User: The target is a putative photosystem II 12 kDa extrinsic protein: MAIVVATLLFGLAGQSSAAAAPLQSDSSRAAAKAKSIPPPEERTDVNRASVAELLKIPGMTPSWAGRIVRFRPYRTKQDLLDRGVLPSDFYDRIKDYVIAHREKQ
The starting nanobody, numbered sequentially, is: QVQLVESGGGSVQAGGSLRLSCAASGYISGDNPSGWFRQAPGKEREGVAALNGFFGKTYYADSVKGRFTVSLDNAKNTVYLQMNSLKPEDTALYYCAAEGLFGTNFFDEGAYAYWGQGTQVTVSA

The predicted pose of the binder on its target:
């Protein structure tokens, strides 16, 4: 009954094969990831969002929101960091809540 | 819209002191880089002092180190330049600049989104 499966699979000198039972928790991790990184349609567009919409981002303030609007447009959200609009610590806190839609119309 | 209003300029004898103030209106944060520039007659405008409030870091031109101090009052949204041991060569029109870009040369004029109109400092011998 004990799964000798653990003894089998080594590509290795001198052991019986090993097998591993799958670990449970994948659905918990998937659910946590979904909450931590919203899909693109739920993210705030740094090129188009109002200050009021930007203020819904956790940790956003009126001065940071105004600064984001002031330095538009952005080609990607990385421009917020690369152009020096946001310091790295702040960018890292908000980057998963934002997206930059390009104005190609 | 942000407006920057300088005050505190004037005339003083060499060796004297002045404190310049730059009050900001609108929604800006003292955590964003700010700076002081000056332009003497017949010279190009130059950076004098800068403050990165986010990291608490200050920067000074060599010509003013040890004599000038930049500081921030977040509650009043005001940046100060304390100028001690003033010399005739400090005579200039002094400008404040605000909303600077992070990771840039803070004495680069292009780093700042907003500028004051300037306040005159005149130091007589």
Where is the site?

Reply: It spans the target's helical residues Ser63, Trp64, Arg67, Arg70, Phe71, Asp82 and Arg83, and the Gly84–Pro87 loop. The starting nanobody has no reliable placement. All structures and outcomes here come from prediction, not experiment.

User: What about the binder's Phe102 to Ser and Tyr114 to Asp, in CDR3?

Reply: The mutant scores below the start. Two aromatic side chains turn polar, but neither design docks convincingly, so contacts offer no explanation.

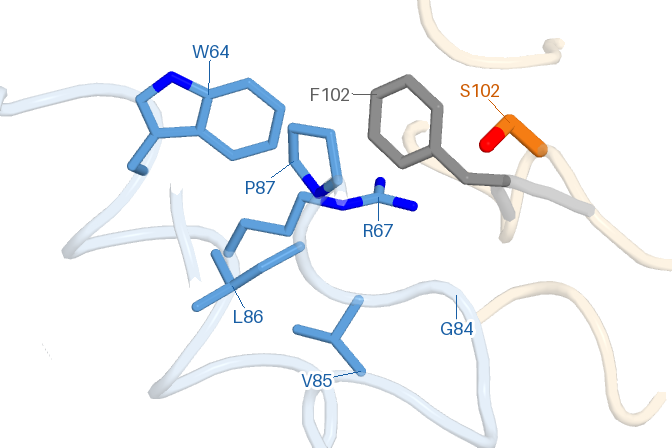
Phe102 to Ser near target Trp64 and Arg67, with the old side chain gray, the new orange and target residues blue. The close-ups each come from a single predicted structure, whose polar contacts are dashed; the discussion ignores those that don't recur across predictions.

User: And Phe102 to Ile alone?

Reply: It ranks lower, again without a dependable pose. Ile is also hydrophobic, so ring shape or size may matter.

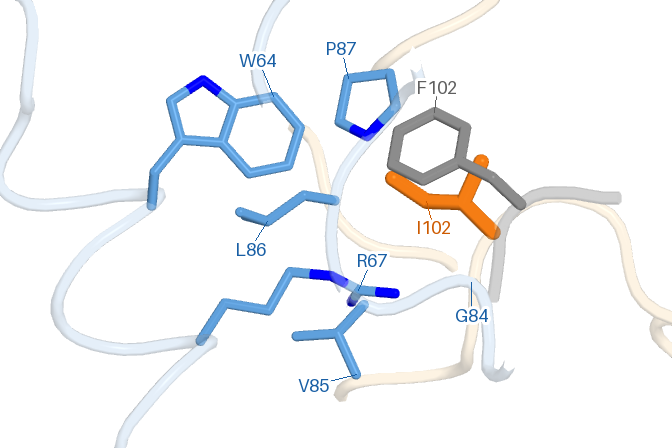
Phe102 to Ile near target Trp64, Arg67 and Pro87.

User: Ala113 to Lys, in CDR3?

Reply: This is predicted to be helpful and becomes the incumbent. A credible pose appears, with Lys113 against target Arg70 and Phe71. Its long hydrocarbon stem may supply packing beyond alanine's reach.

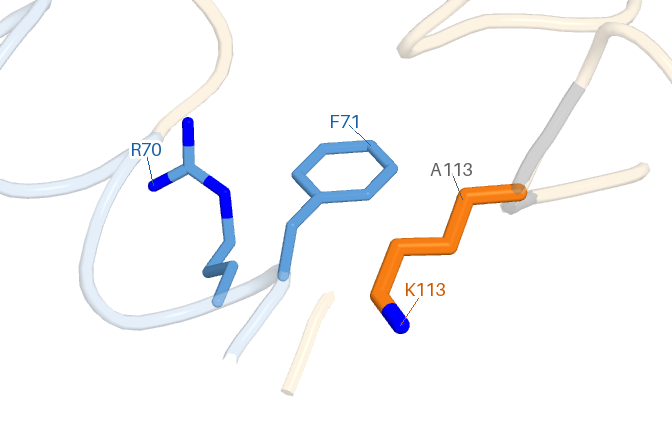
Ala113 to Lys beside target Arg70 and Phe71, with the old binder overlaid on the new pose.

User: Phe102 to Thr?

Reply: It scores far below the incumbent, and the pose becomes uncertain. Phe102 lies against target Trp64, Arg67, Gly84, Leu86 and Pro87, with a backbone-to-backbone hydrogen bond to Gly84. Thr, like Ser and Ile, probably cannot span that largely nonpolar surface.

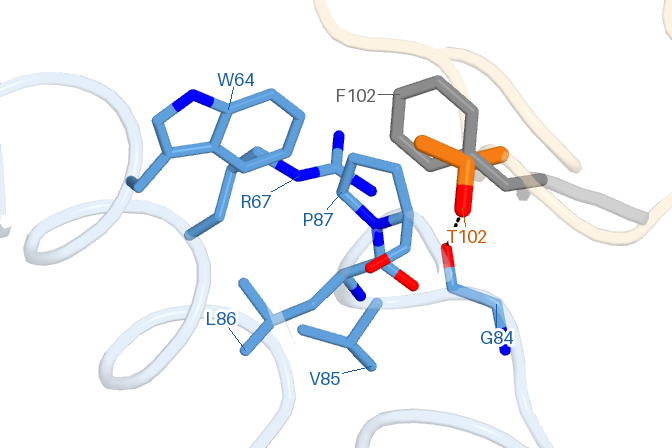
Phe102 to Thr near target Trp64, Arg67 and Gly84–Pro87.

User: Glu99 to Asp with Leu101 to Glu, both in CDR3?

Reply: The pair is predicted to be very harmful, leaving no trustworthy pose. Glu99 forms salt bridges with target Arg67 and Arg70 and touches Phe71, while Leu101 covers Phe71 and Gly84. Either a shorter acid or a charge on that nonpolar patch could be responsible.

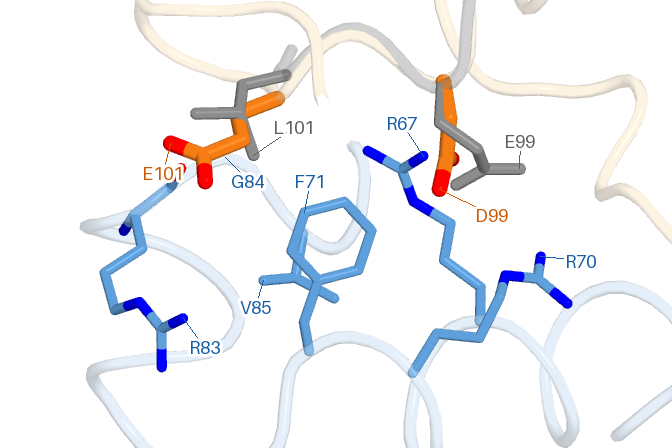
Glu99 to Asp and Leu101 to Glu, overlaid on the earlier pose near target Arg67, Arg70 and Phe71.

User: Glu99 to Asp with neighboring Gly100 to Tyr?

Reply: This mutant ranks far lower and no longer docks reliably. Gly100's backbone hydrogen-bonds to target Arg67, an approach a ring might crowd, though the shortened acid could equally be the cause.

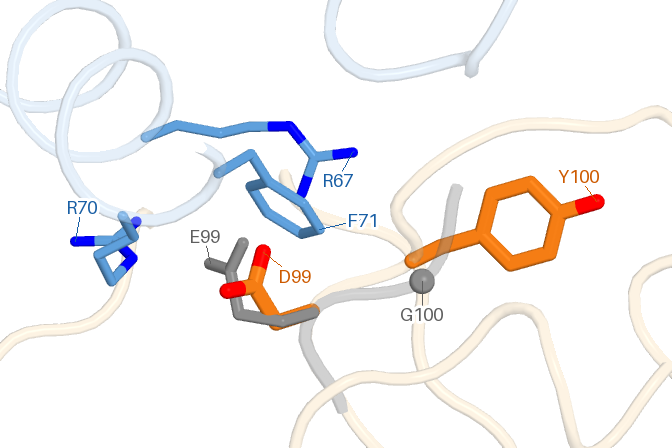
Glu99 to Asp and Gly100 to Tyr, overlaid on the earlier pose near target Arg67, Arg70 and Phe71.

User: In CDR1, Gly26 to Val and Asn32 to Phe?

Reply: The mutant is predicted to bind much more tightly and takes over as incumbent. Asn32 rests only on target Arg67, whereas Phe32 also reaches Ser63 and Trp64. Binder Lys113 and Tyr114 lose contact with Arg70. Position 26 has no lasting contact either way, so the ring's broader packing is the likelier cause, though neither change appears alone.

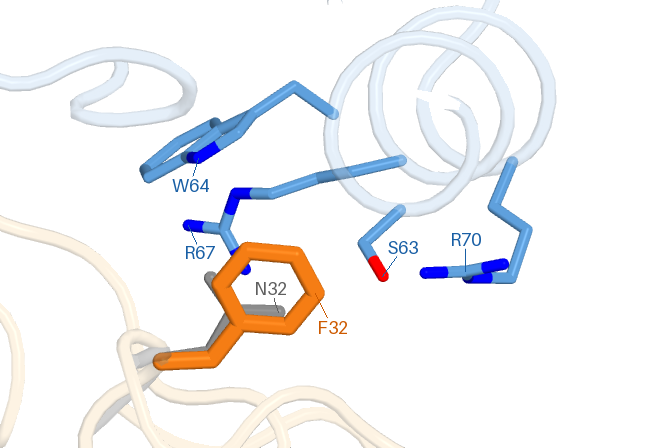
Asn32 to Phe beside target Ser63, Trp64 and Arg67.

User: Glu99 to Gly and Phe102 to Tyr?

Reply: They score far below the incumbent, with no dependable pose. Gly cannot form Glu99's salt bridges, and Tyr adds a hydroxyl to the ring lying between target Trp64 and Pro87. Their effects cannot be separated.

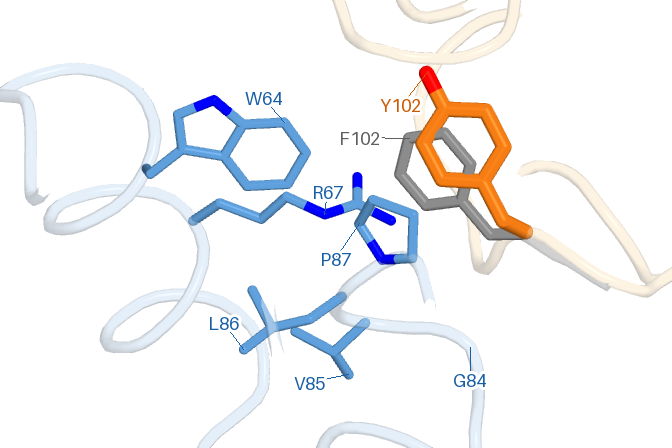
Glu99 to Gly and Phe102 to Tyr, overlaid on the earlier pose near target Trp64, Arg67 and Pro87.

User: Ile28 to Thr, in CDR1?

Reply: It is predicted to be harmless, and the incumbent stays. Ile28 has no stable contact, and Thr only grazes target Ser63 and Arg70. Elsewhere, binder Leu101 gains Val85, and Lys113 and Tyr114 regain Arg70, without evident benefit.

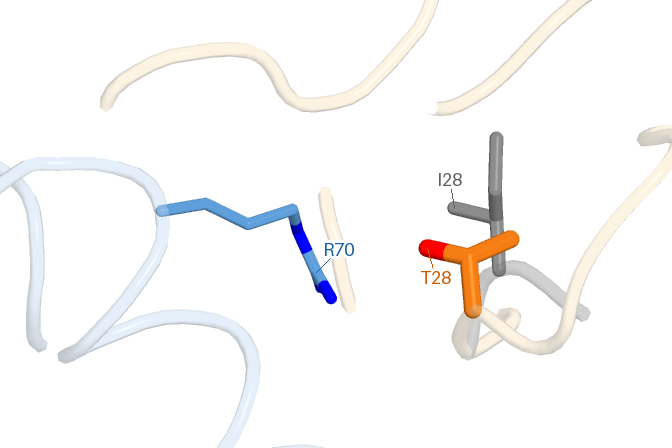
Ile28 to Thr near target Arg70.

User: Gly30 to Ser in CDR1, with Gly103 to Leu in CDR3?

Reply: The mutant ranks about level and is not kept. Neither glycine holds a contact, nor does Ser30, while Leu103 brushes target Asp82, Arg83 and Gly84. The pose moves and binder Leu101 picks up Val85, but these additions seem to count for little.

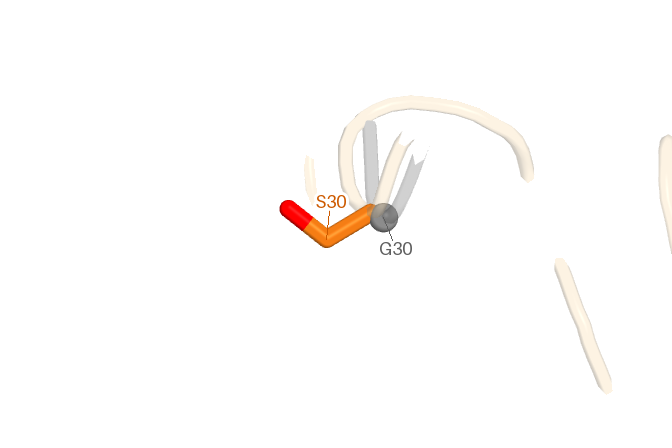
Gly30 to Ser, with no target residue close enough to draw.

User: Ser34 to Thr in CDR1, and Phe55 to Met in CDR2?

Reply: It scores about the same, so the incumbent remains. Position 34 stays off the interface. The pose shifts, and Met lacks Phe55's contact with target Pro87, suggesting that this packing is dispensable.

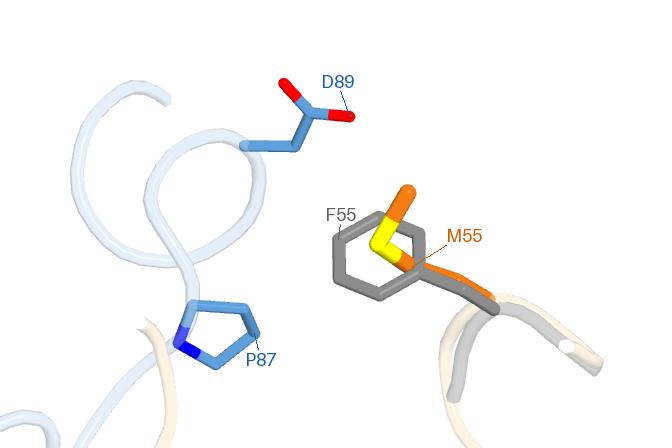
Phe55 to Met near target Pro87 and Asp89.

User: Phe107 to Leu, in CDR3?

Reply: This is predicted to be neutral and is not adopted. Neither side chain engages the target consistently, which may explain the tolerance, although binder Tyr114 returns to target Arg70.

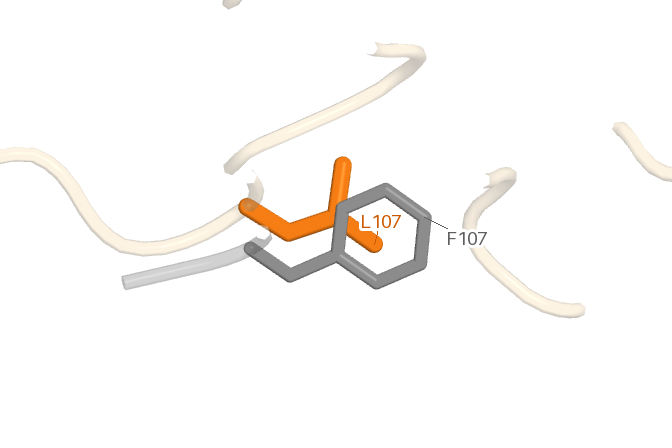
Phe107 to Leu, with no target residue within drawing range.

User: Gly103 to Leu with Ala111 to Ile, both in CDR3?

Reply: This mutant ranks higher and is the new incumbent. In a shifted pose, Leu103 settles on target Gly84, where glycine had no steady contact, and binder Leu101 gains Val85. Position 111 stays clear of the target. Since Leu103 brings no gain alongside Ser30, Ile111 may contribute indirectly, perhaps by shaping the loop.

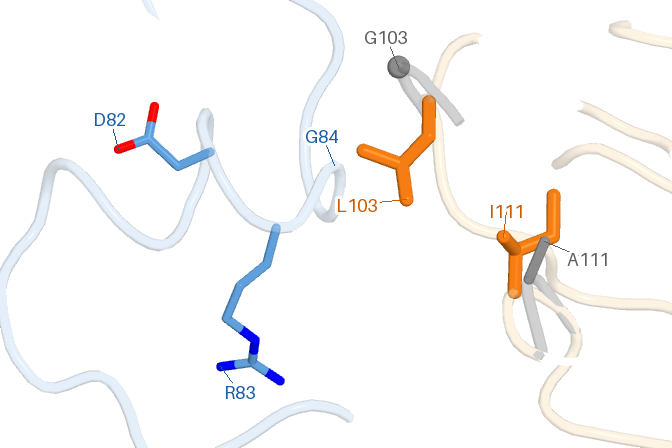
Gly103 to Leu and Ala111 to Ile near target Asp82–Gly84, with the old binder overlaid on the new pose.

User: Leu101 to Ser and Leu103 to Glu?

Reply: Much weaker binding is predicted. The binder shifts, and Ser101 keeps target Gly84 and hydrogen-bonds to Arg83's backbone, but gives up Phe71 and Val85. Glu103 leaves Gly84 and skims Pro87 and Ser88. One hydrogen bond apparently cannot replace the leucines' nonpolar packing.

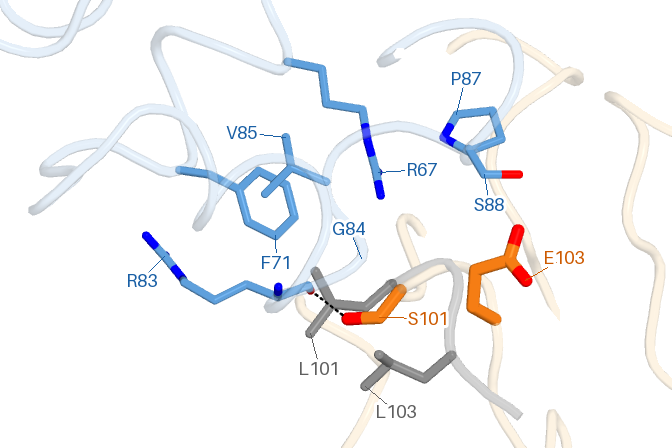
Leu101 to Ser and Leu103 to Glu near target Phe71, Arg83, Gly84 and Pro87.

User: Leu101 to Trp and Leu103 to Phe?

Reply: These score far below the incumbent. Trp101 retains target Phe71, Gly84 and Val85 and adds Arg83, but Phe103 only glances off Gly84 as the pose moves. Contacts alone hardly explain the drop; the bulkier rings may fit less well.

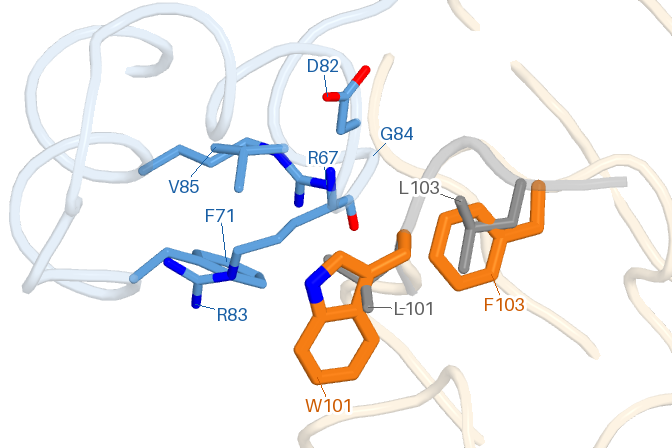
Leu101 to Trp and Leu103 to Phe near target Phe71 and Asp82–Val85.

User: Tyr27 to Ala and Asp31 to Ala, in CDR1?

Reply: The mutant ranks alongside the incumbent, which stays. The pose shifts, Tyr27's faint contact with target Ser63 disappears, and position 31 still grazes Trp64. Both side chains look peripheral.

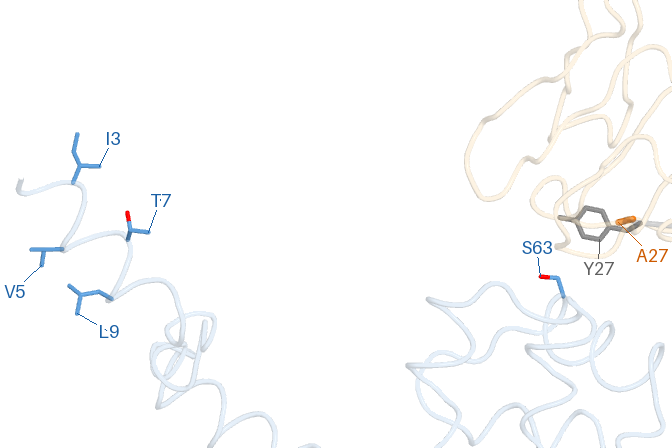
Tyr27 to Ala near target Ser63, Ile3, Val5, Thr7 and Leu9.

User: Which design is best overall?

Reply: The one carrying Gly26 to Val, Asn32 to Phe, Gly103 to Leu, Ala111 to Ile and Ala113 to Lys. It ranks far above the start, with a confidently predicted interface: QVQLVESGGGSVQAGGSLRLSCAASVYISGDFPSGWFRQAPGKEREGVAALNGFFGKTYYADSVKGRFTVSLDNAKNTVYLQMNSLKPEDTALYYCAAEGLFLTNFFDEGIYKYWGQGTQVTVSA

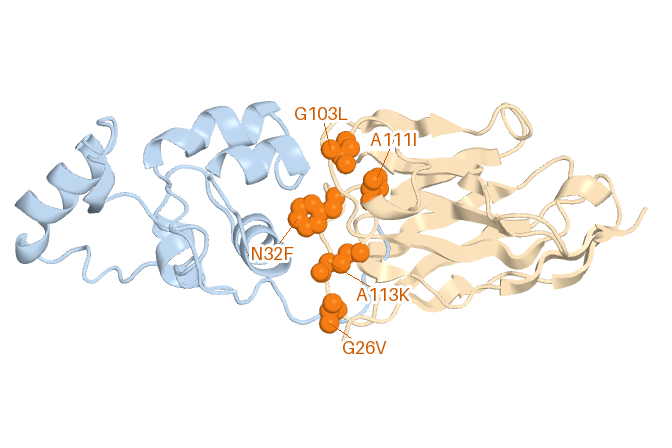
The final complex, with the target pale blue, the binder pale orange and changed side chains as orange spheres.

User: What does this target want from a binder?

Reply: The predictions favor a CDR3 core with Phe102 spanning target Trp64, Arg67 and the Gly84–Pro87 loop. Beside it, they favor a long acid at 99 for Arg67 and Arg70, glycine at 100, and medium-sized aliphatic side chains at 101 and 103 over Phe71, Gly84 and Val85, although those four positions only ever change in pairs.

Around that core, they favor an aromatic ring at 32 against target Trp64 and lysine at 113 against Phe71. Binder Phe54 also lies on Trp64 and Pro87 but is never varied. Positions 27, 28, 31, 34, 55 and 107 appear tolerant.

They disfavor smaller side chains at 102, mutants that shorten or remove the acid at 99, and polar or bulky aromatic pairs at 101 and 103.